Engineer: The target is the bacterial small ribosomal subunit protein bS6, with this sequence: MNKYEIMFIVKPDVEEDARNAIIENFKKVLTNTEGTVDNVNEWGLRDLAYEIKDYTKGYYVVLDTTTTPANIAEFERLSRINANMLRHLTLRRD

The starting design is a 68-residue minibinder: SLEREIEKAVIKAYKKYGPDFVLIMMDLKEKYPNVSSKELFKILIKVMKEKLGLVYNEKKKEFEPVSF

Modelled complex:
Amino acid sequence: MNKYEIMFIVKPDVEEDARNAIIENFKKVLTNTEGTVDNVNEWGLRDLAYEIKDYTKGYYVVLDTTTTPANIAEFERLSRINANMLRHLTLRRD
Amino acid sequence: SLEREIEKAVIKAYKKYGPDFVLIMMDLKEKYPNVSSKELFKILIKVMKEKLGLVYNEKKKEFEPVSF
Repeated sequence: MNKYEIMFIVKPDVEEDARNAIIENFKKVLTNTEGTVDNVNEWGLRDLAYEIKDYTKGYYVVLDTTTTPANIAEFERLSRINANMLRHLTLRRD
Repeated sequence: SLEREIEKAVIKAYKKYGPDFVLIMMDLKEKYPNVSSKELFKILIKVMKEKLGLVYNEKKKEFEPVSF
């Protein structure tokens, strides 16, 4: 397993319960078979430096995770198709 | 490897410079999904200087403000 830092931006009009469900689902994906989510840091709602899909704000979340490359690939796949996601980024930190 | 060096530098930078650095990196990955990590990093260096006034210090492996 490797250590990753995952960042993503959720649309600002997504309700808190729906946003929390997104976070919990990603935690399940990142812990599939093995792996841990070591930290969840919600930066919260912030002004974007520029517009994305006509949004001027976004809700930032940072996850620290220790997981498999397979779980990372599934996270990235789900992030690309999630209509409530503006952006995502995965970086390996170890 | 060069890829991990770049990723570590990006992690250090976003912790110091916050959301604007992260957003720019996300957009570059989306705009250039098929370029090599070396090419993407060259683009990143140029864009960070232009948009945030940051330069990459090769010796420290860190982004830092353009000196006054």

Where does it sit?

Analyst: On the target's strands, over hydrophobic Met7, Ile9, Trp43, Leu89 and Leu91, with charged Glu5, Arg87 and Arg92 alongside and a loop carrying Ala49 and Tyr50. The binder meets this surface with its first two helices. All structures and binding outcomes here are computed, with no experiment behind them.

Engineer: What do R4Y and K29F do to the interaction?

Analyst: They are predicted to loosen it greatly. The binder's Arg4, in helix 1, lies against the target's Arg92 despite their like charges, and its Lys29, in helix 2, touches Leu89. With both aromatic, no reliable pose emerges, so neither replacement can be singled out.

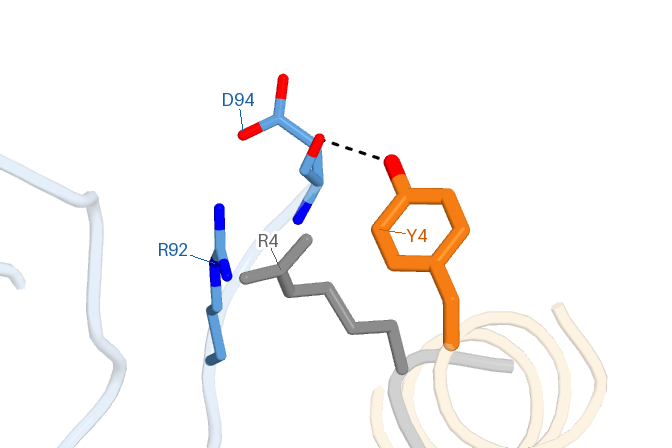
R4Y near the target's Arg92 and Asp94, with the old side chain gray, the new one orange and target residues blue. Each close-up shows one of several predicted models, with close polar atoms joined by dashes; the discussion ignores those that don't recur across predictions.

Engineer: Does M26W hurt or help binding?

Analyst: It hurts, in the prediction. The binder's Met26, in helix 2, reaches the target's Met7, Ile9, Arg87, His88 and Leu89. Tryptophan hydrogen-bonds to the His88 backbone but leaves the hydrophobic residues, suggesting that a rigid ring cannot settle where flexible methionine does.

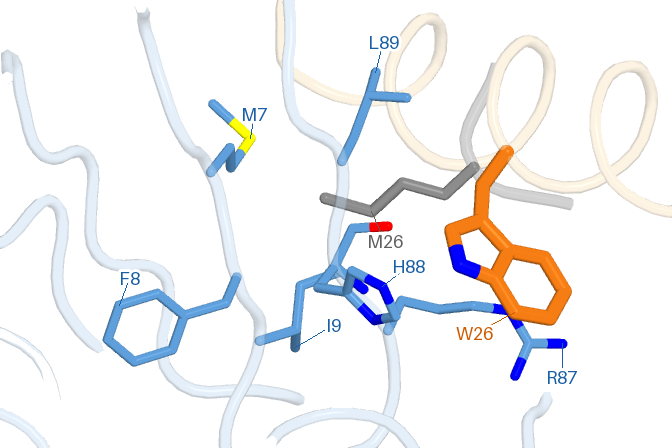
M26W with the target's Met7, Ile9, Arg87, His88 and Leu89.

Engineer: Is binding diminished in the I11S design?

Analyst: Yes, predicted binding is diminished. The binder's Ile11, in helix 1, rests against the target's Glu5, Leu91 and Arg93. Serine offers only a hydrogen bond to Glu5, apparently poor compensation for the lost nonpolar bulk.

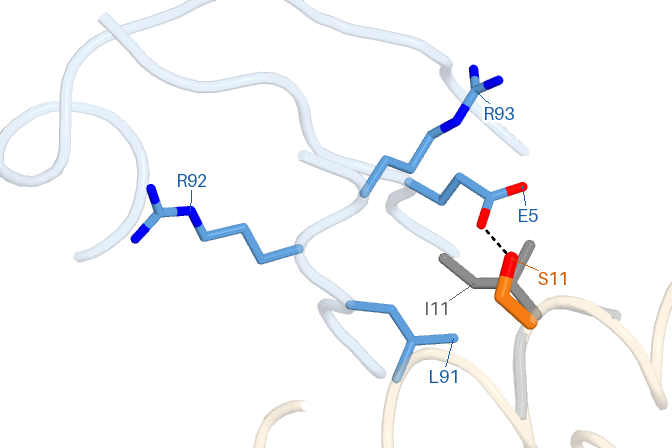
I11S with the target's Glu5, Leu91 and Arg93.

Engineer: How does E7D affect the interaction?

Analyst: It tightens the modelled interaction, and this design becomes the current lead. Like Glu7, the binder's Asp7 touches the target's Leu91 and Arg92, but it adds a hydrogen bond to the Arg92 backbone. The shorter side chain probably fits more snugly here.

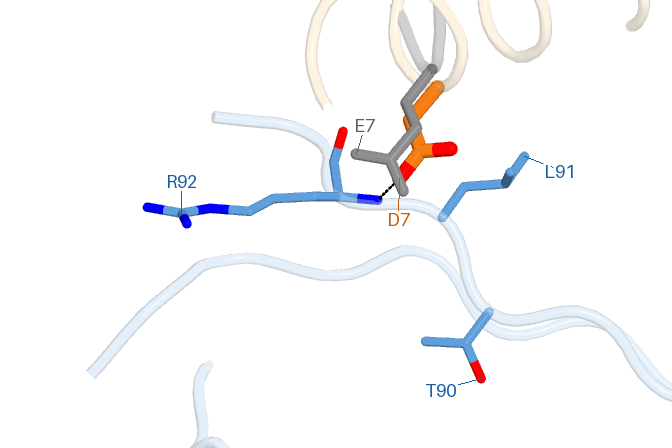
E7D with the target's Leu91 and Arg92.

Engineer: Do V10F and D20I together hurt or help?

Analyst: They are predicted to hurt badly. In the current lead, Val10 meets the target's Leu91 and Asp20 meets Ala49. The new design has no dependable placement. Phenylalanine might crowd Leu91, but the two effects cannot be separated.

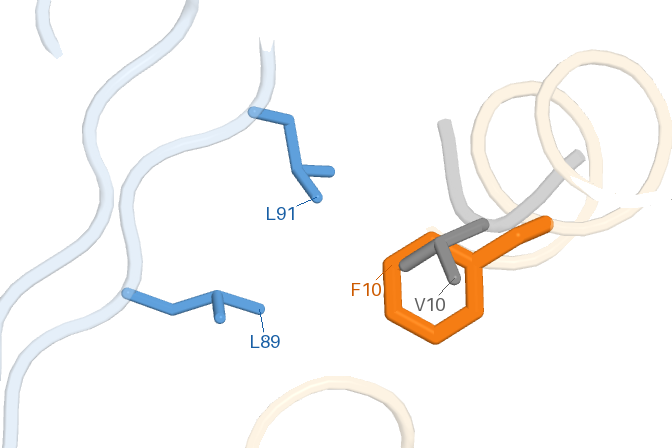
V10F with the target's Leu89 and Leu91.

Engineer: Is binding diminished with D7Q, D20E, D27R and K29L?

Analyst: Yes, severely by prediction, and the pose becomes uncertain. The replacements alter the binder's contacts with Arg92, Ala49 and Leu89, and remove Asp27, which hydrogen-bonds to the target's Tyr50 and forms a salt bridge with Arg87. Arginine there could repel Arg87, though that is only one possible cause.

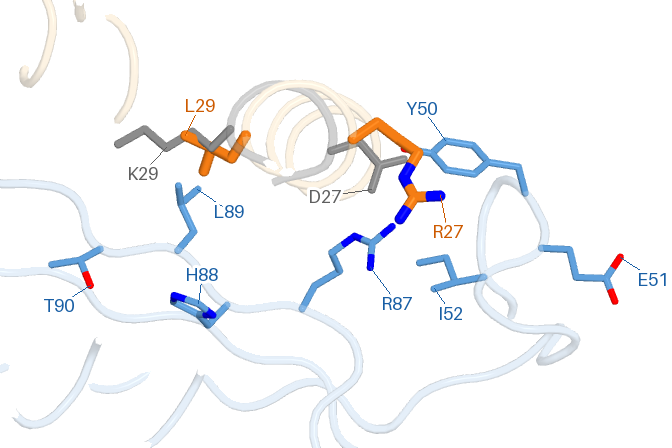
D27R and K29L laid onto the earlier design's pose, near the target's Tyr50, Arg87 and Leu89.

Engineer: What does Y14L do to the interaction?

Analyst: It loosens it sharply in the model. The binder's Tyr14, in helix 1, covers the target's Met7 and Trp43 and hydrogen-bonds to Glu5. Leucine keeps the hydrophobic contacts but loses Glu5, while the binder's Asp7 slips off the side of Arg92. Either loss may contribute.

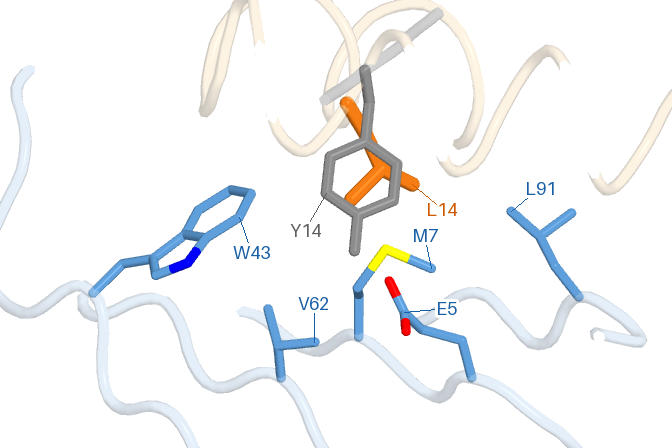
Y14L with the target's Glu5, Met7 and Trp43.

Engineer: Does Y14F with D20T hurt or help?

Analyst: It hurts predicted binding greatly. The binder's Phe14 keeps Met7 and Trp43 and reaches the target's Val62, but has no hydroxyl for Glu5. Thr20 touches Ala49 as aspartate does. Losing Glu5 is the most visible cost, though Thr20 may share responsibility.

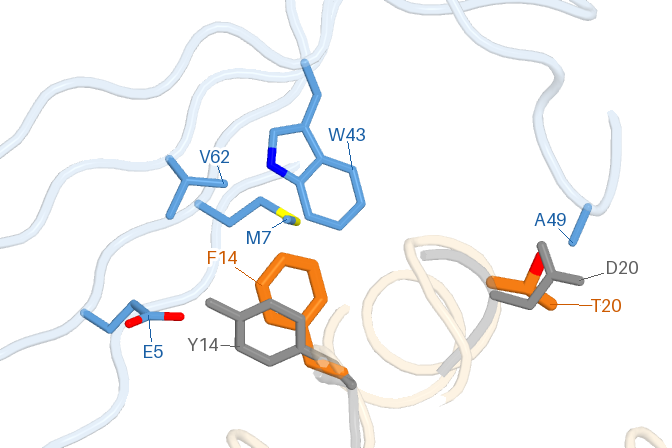
Y14F and D20T with the target's Glu5, Met7, Trp43, Ala49 and Val62.

Engineer: Is binding diminished with Y14I and V22L?

Analyst: No, it is predicted to be enhanced, making this the current lead. The binder's Ile14 keeps Met7 and Trp43 without Glu5, so that hydrogen bond is dispensable here. In helix 2, Val22 touches only the target's Met7, whereas Leu22 also reaches Trp43 and Tyr60, and Met26 gains the target's Phe8. The pair plausibly fills this hydrophobic patch better, but neither earns the credit alone.

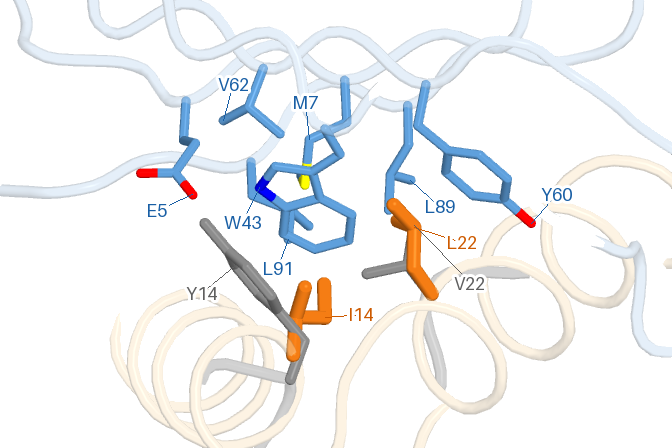
Y14I and V22L with the target's Glu5, Met7, Trp43 and Tyr60.

Engineer: What does D7E do to the interaction now?

Analyst: It loosens the computed interaction. The binder's restored Glu7 keeps Leu91 and even the hydrogen bond to the Arg92 backbone, but no longer nestles against Arg92. Aspartate's advantage therefore seems to involve its fit, beyond that bond.

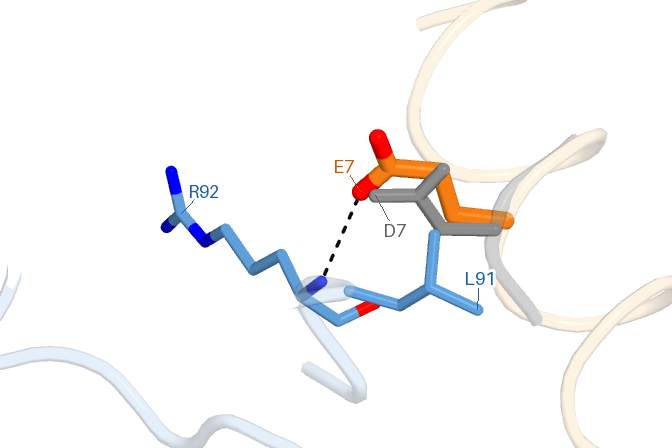
D7E with the target's Leu91 and Arg92.

Engineer: Do R4S and I14F hurt or help?

Analyst: They hurt heavily, as modelled. The binder's Ser4 trades the like-charge contact with Arg92 for a hydrogen bond to the target's Asp94 backbone. Phe14 adds Glu5 and Leu91 to isoleucine's contacts, while Met26 loses Phe8. These mostly harmless-looking shifts do not explain so large a drop.

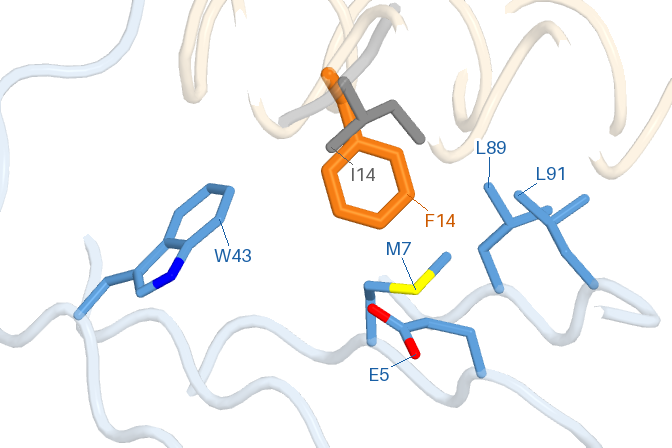
I14F with the target's Glu5, Met7, Trp43 and Leu91.

Engineer: Is binding diminished with I11L and I14Y?

Analyst: Yes, the prediction is weaker binding. The binder's Leu11 keeps isoleucine's partners, and Tyr14 regains the Glu5 hydrogen bond but misses Met7. The binder's Lys8, Leu22 and Met26 also lose Asp94, Tyr60 and Phe8, respectively. Perhaps the pair shifts how the helices sit.

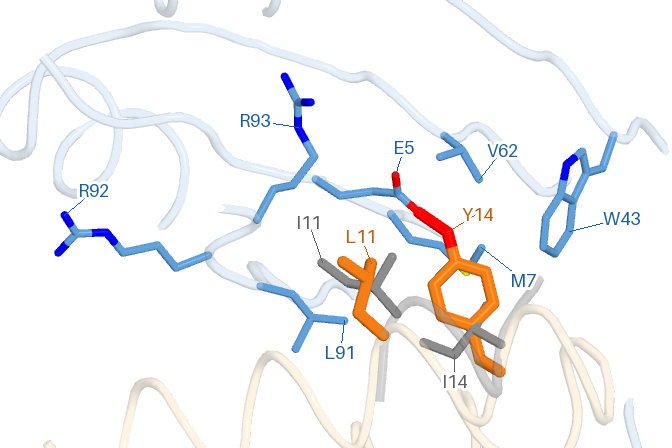
I11L and I14Y with the target's Glu5, Met7, Trp43, Leu91 and Arg93.

Engineer: What do R4D and L23F do to the interaction?

Analyst: They are expected to loosen it drastically. In the current lead, Leu23 lies along the target's Leu48, Ala49 and Tyr50, with a backbone hydrogen bond to Tyr50. Phenylalanine may be too bulky there, while Asp4 might in principle suit Arg92. With no trustworthy pose, the cause stays open.

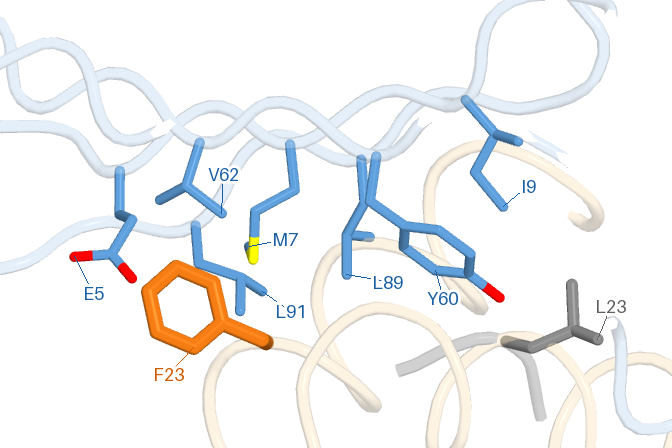
L23F laid onto the earlier design's pose, with the target's Met7, Ile9 and Tyr60.

Engineer: Do I14F and G18M hurt or help?

Analyst: They hurt greatly in the prediction, which finds no convincing arrangement. The binder's Ile14 covers Met7 and Trp43, and Gly18, in the loop between the helices, only grazes Trp43. Extra bulk could crowd that tryptophan, or the turn may need glycine's flexibility.

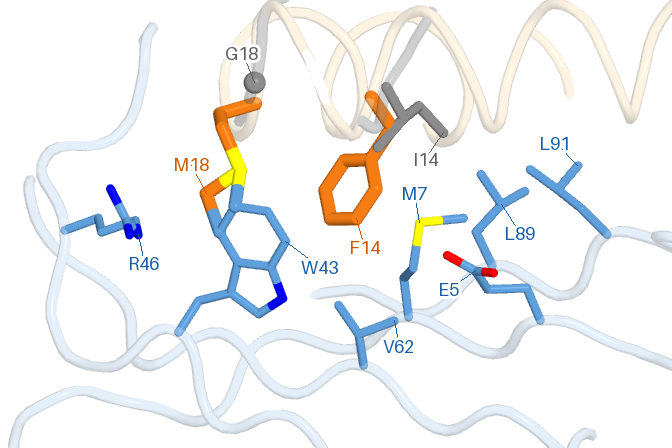
I14F and G18M with the target's Met7, Trp43 and Arg46.

Engineer: Is binding diminished in the M25F design?

Analyst: Yes, modelled binding falls. The binder's Met25, in helix 2, touches the target's Leu89. Phenylalanine reaches Leu91 too, but neighbouring Met26 loses Phe8, so the ring may gain its contact by nudging the helix.

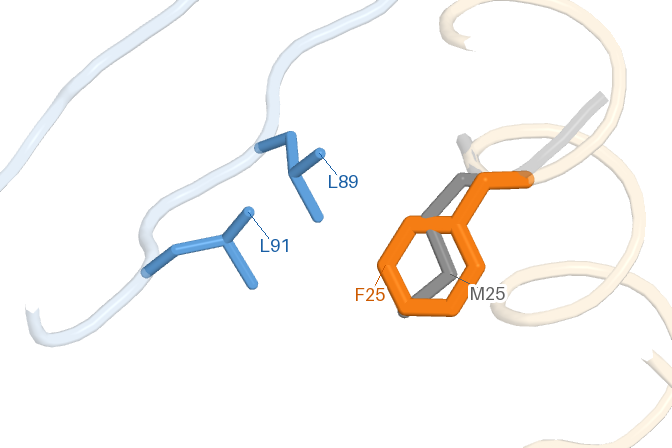
M25F with the target's Leu89 and Leu91.

Engineer: What do I24V and M26T do to the interaction?

Analyst: They loosen the predicted interaction greatly. Binder position 24 only brushes Tyr50 either way. Thr26 hydrogen-bonds to Arg87 and keeps Leu89, but gives up Met7, Phe8, Ile9 and His88, and the binder's Glu30 loses its salt bridge to Arg87. Threonine's short reach is the likelier cause, though it is not isolated.

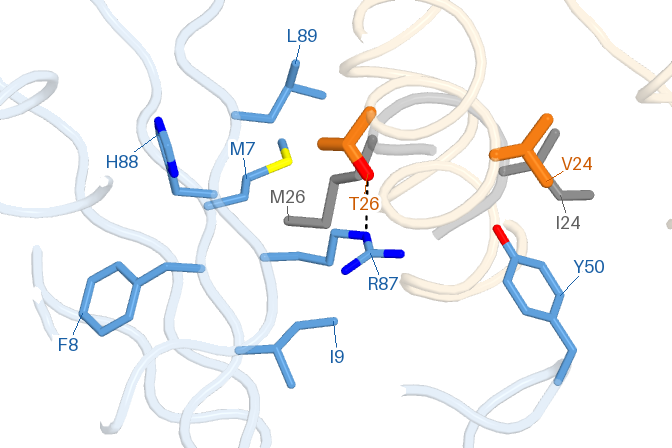
M26T and I24V with the target's Met7, Ile9, Tyr50, Arg87 and Leu89.

Engineer: Do K8R, K15H, D20P and L23D hurt or help?

Analyst: They help, by prediction, and this becomes the current lead. The binder's Asp23 exchanges leucine's contacts along the target's loop for hydrogen bonds to the Ala49 backbone and Tyr60, while still touching Ala49. Arg8 hydrogen-bonds to the Asp94 backbone, where lysine merely leans on Arg93 and Asp94. His15 replaces a salt bridge to Glu5 with a hydrogen bond and close contact. Pro20, like aspartate, skims Ala49.

The new polar bonds may outweigh the losses, as the binder's Leu22 leaves Trp43, Met26 leaves Phe8, and Asp27 stops hydrogen-bonding to Tyr50. The gain belongs to the set.

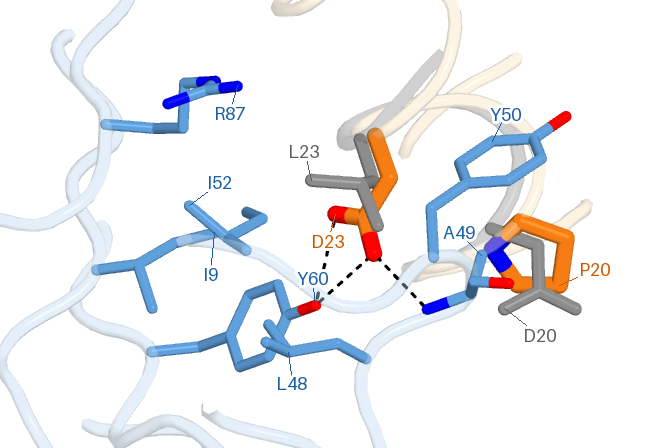
L23D and D20P with the target's Leu48, Ala49, Tyr50 and Tyr60.

Engineer: Is binding diminished in the K60T design?

Analyst: No, predicted binding is essentially unchanged. Binder position 60 lies in a loop and has no lasting target contact as lysine or threonine. The current lead keeps its lysine.

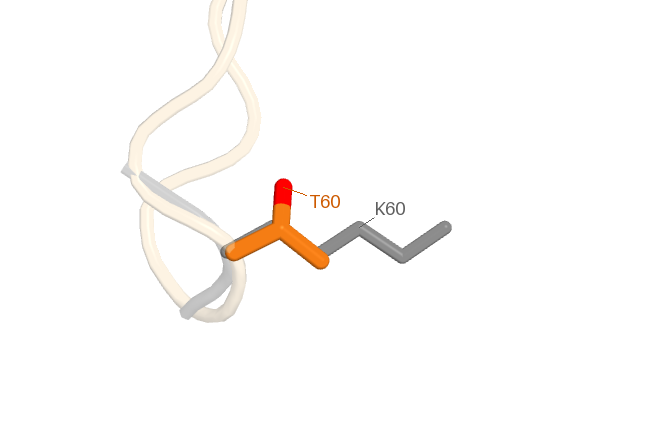
K60T, with no target residue close enough to be drawn.

Engineer: Which design is best overall?

Analyst: The one carrying E7D, Y14I, V22L, K8R, K15H, D20P and L23D. It has a confidently modelled interface and is predicted to bind far better than the start. Its sequence is: SLEREIDRAVIKAIHKYGPPFLDIMMDLKEKYPNVSSKELFKILIKVMKEKLGLVYNEKKKEFEPVSF

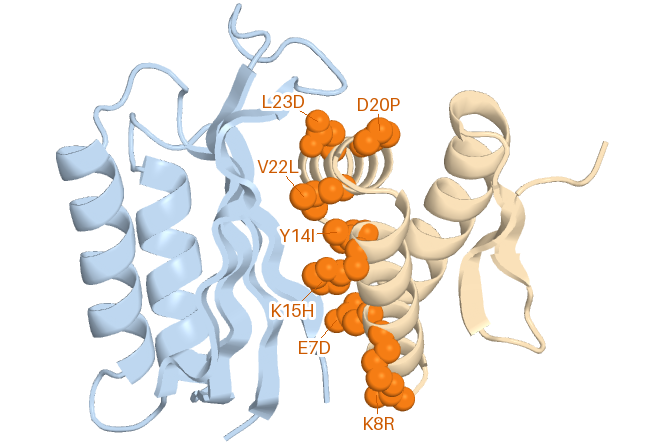
The final complex, with the target pale blue, the binder pale orange and side chains that differ from the start as orange spheres.

Engineer: What does this target want from a binder?

Analyst: The predictions favor aliphatic side chains over its hydrophobic strands: Val10 and Ile11 against Leu91, Ile14 paired with Leu22 around Met7, Trp43 and Tyr60, and flexible Met26 reaching Met7, Ile9 and Leu89. Around these, they favor short Asp7 at Arg92 and, as a group, Arg8 at the Asp94 backbone, His15 at Glu5, Pro20, and Asp23 at Ala49 and Tyr60. The binder's Glu30 retains a salt bridge with Arg87.

They disfavor small polar residues at binder positions 11 and 26, and aromatic replacements at 25 and 26. Designs adding rings elsewhere in the interface also fare poorly, though always alongside other changes. A new hydrogen bond appears to be a bad trade when it costs hydrophobic coverage of the strands.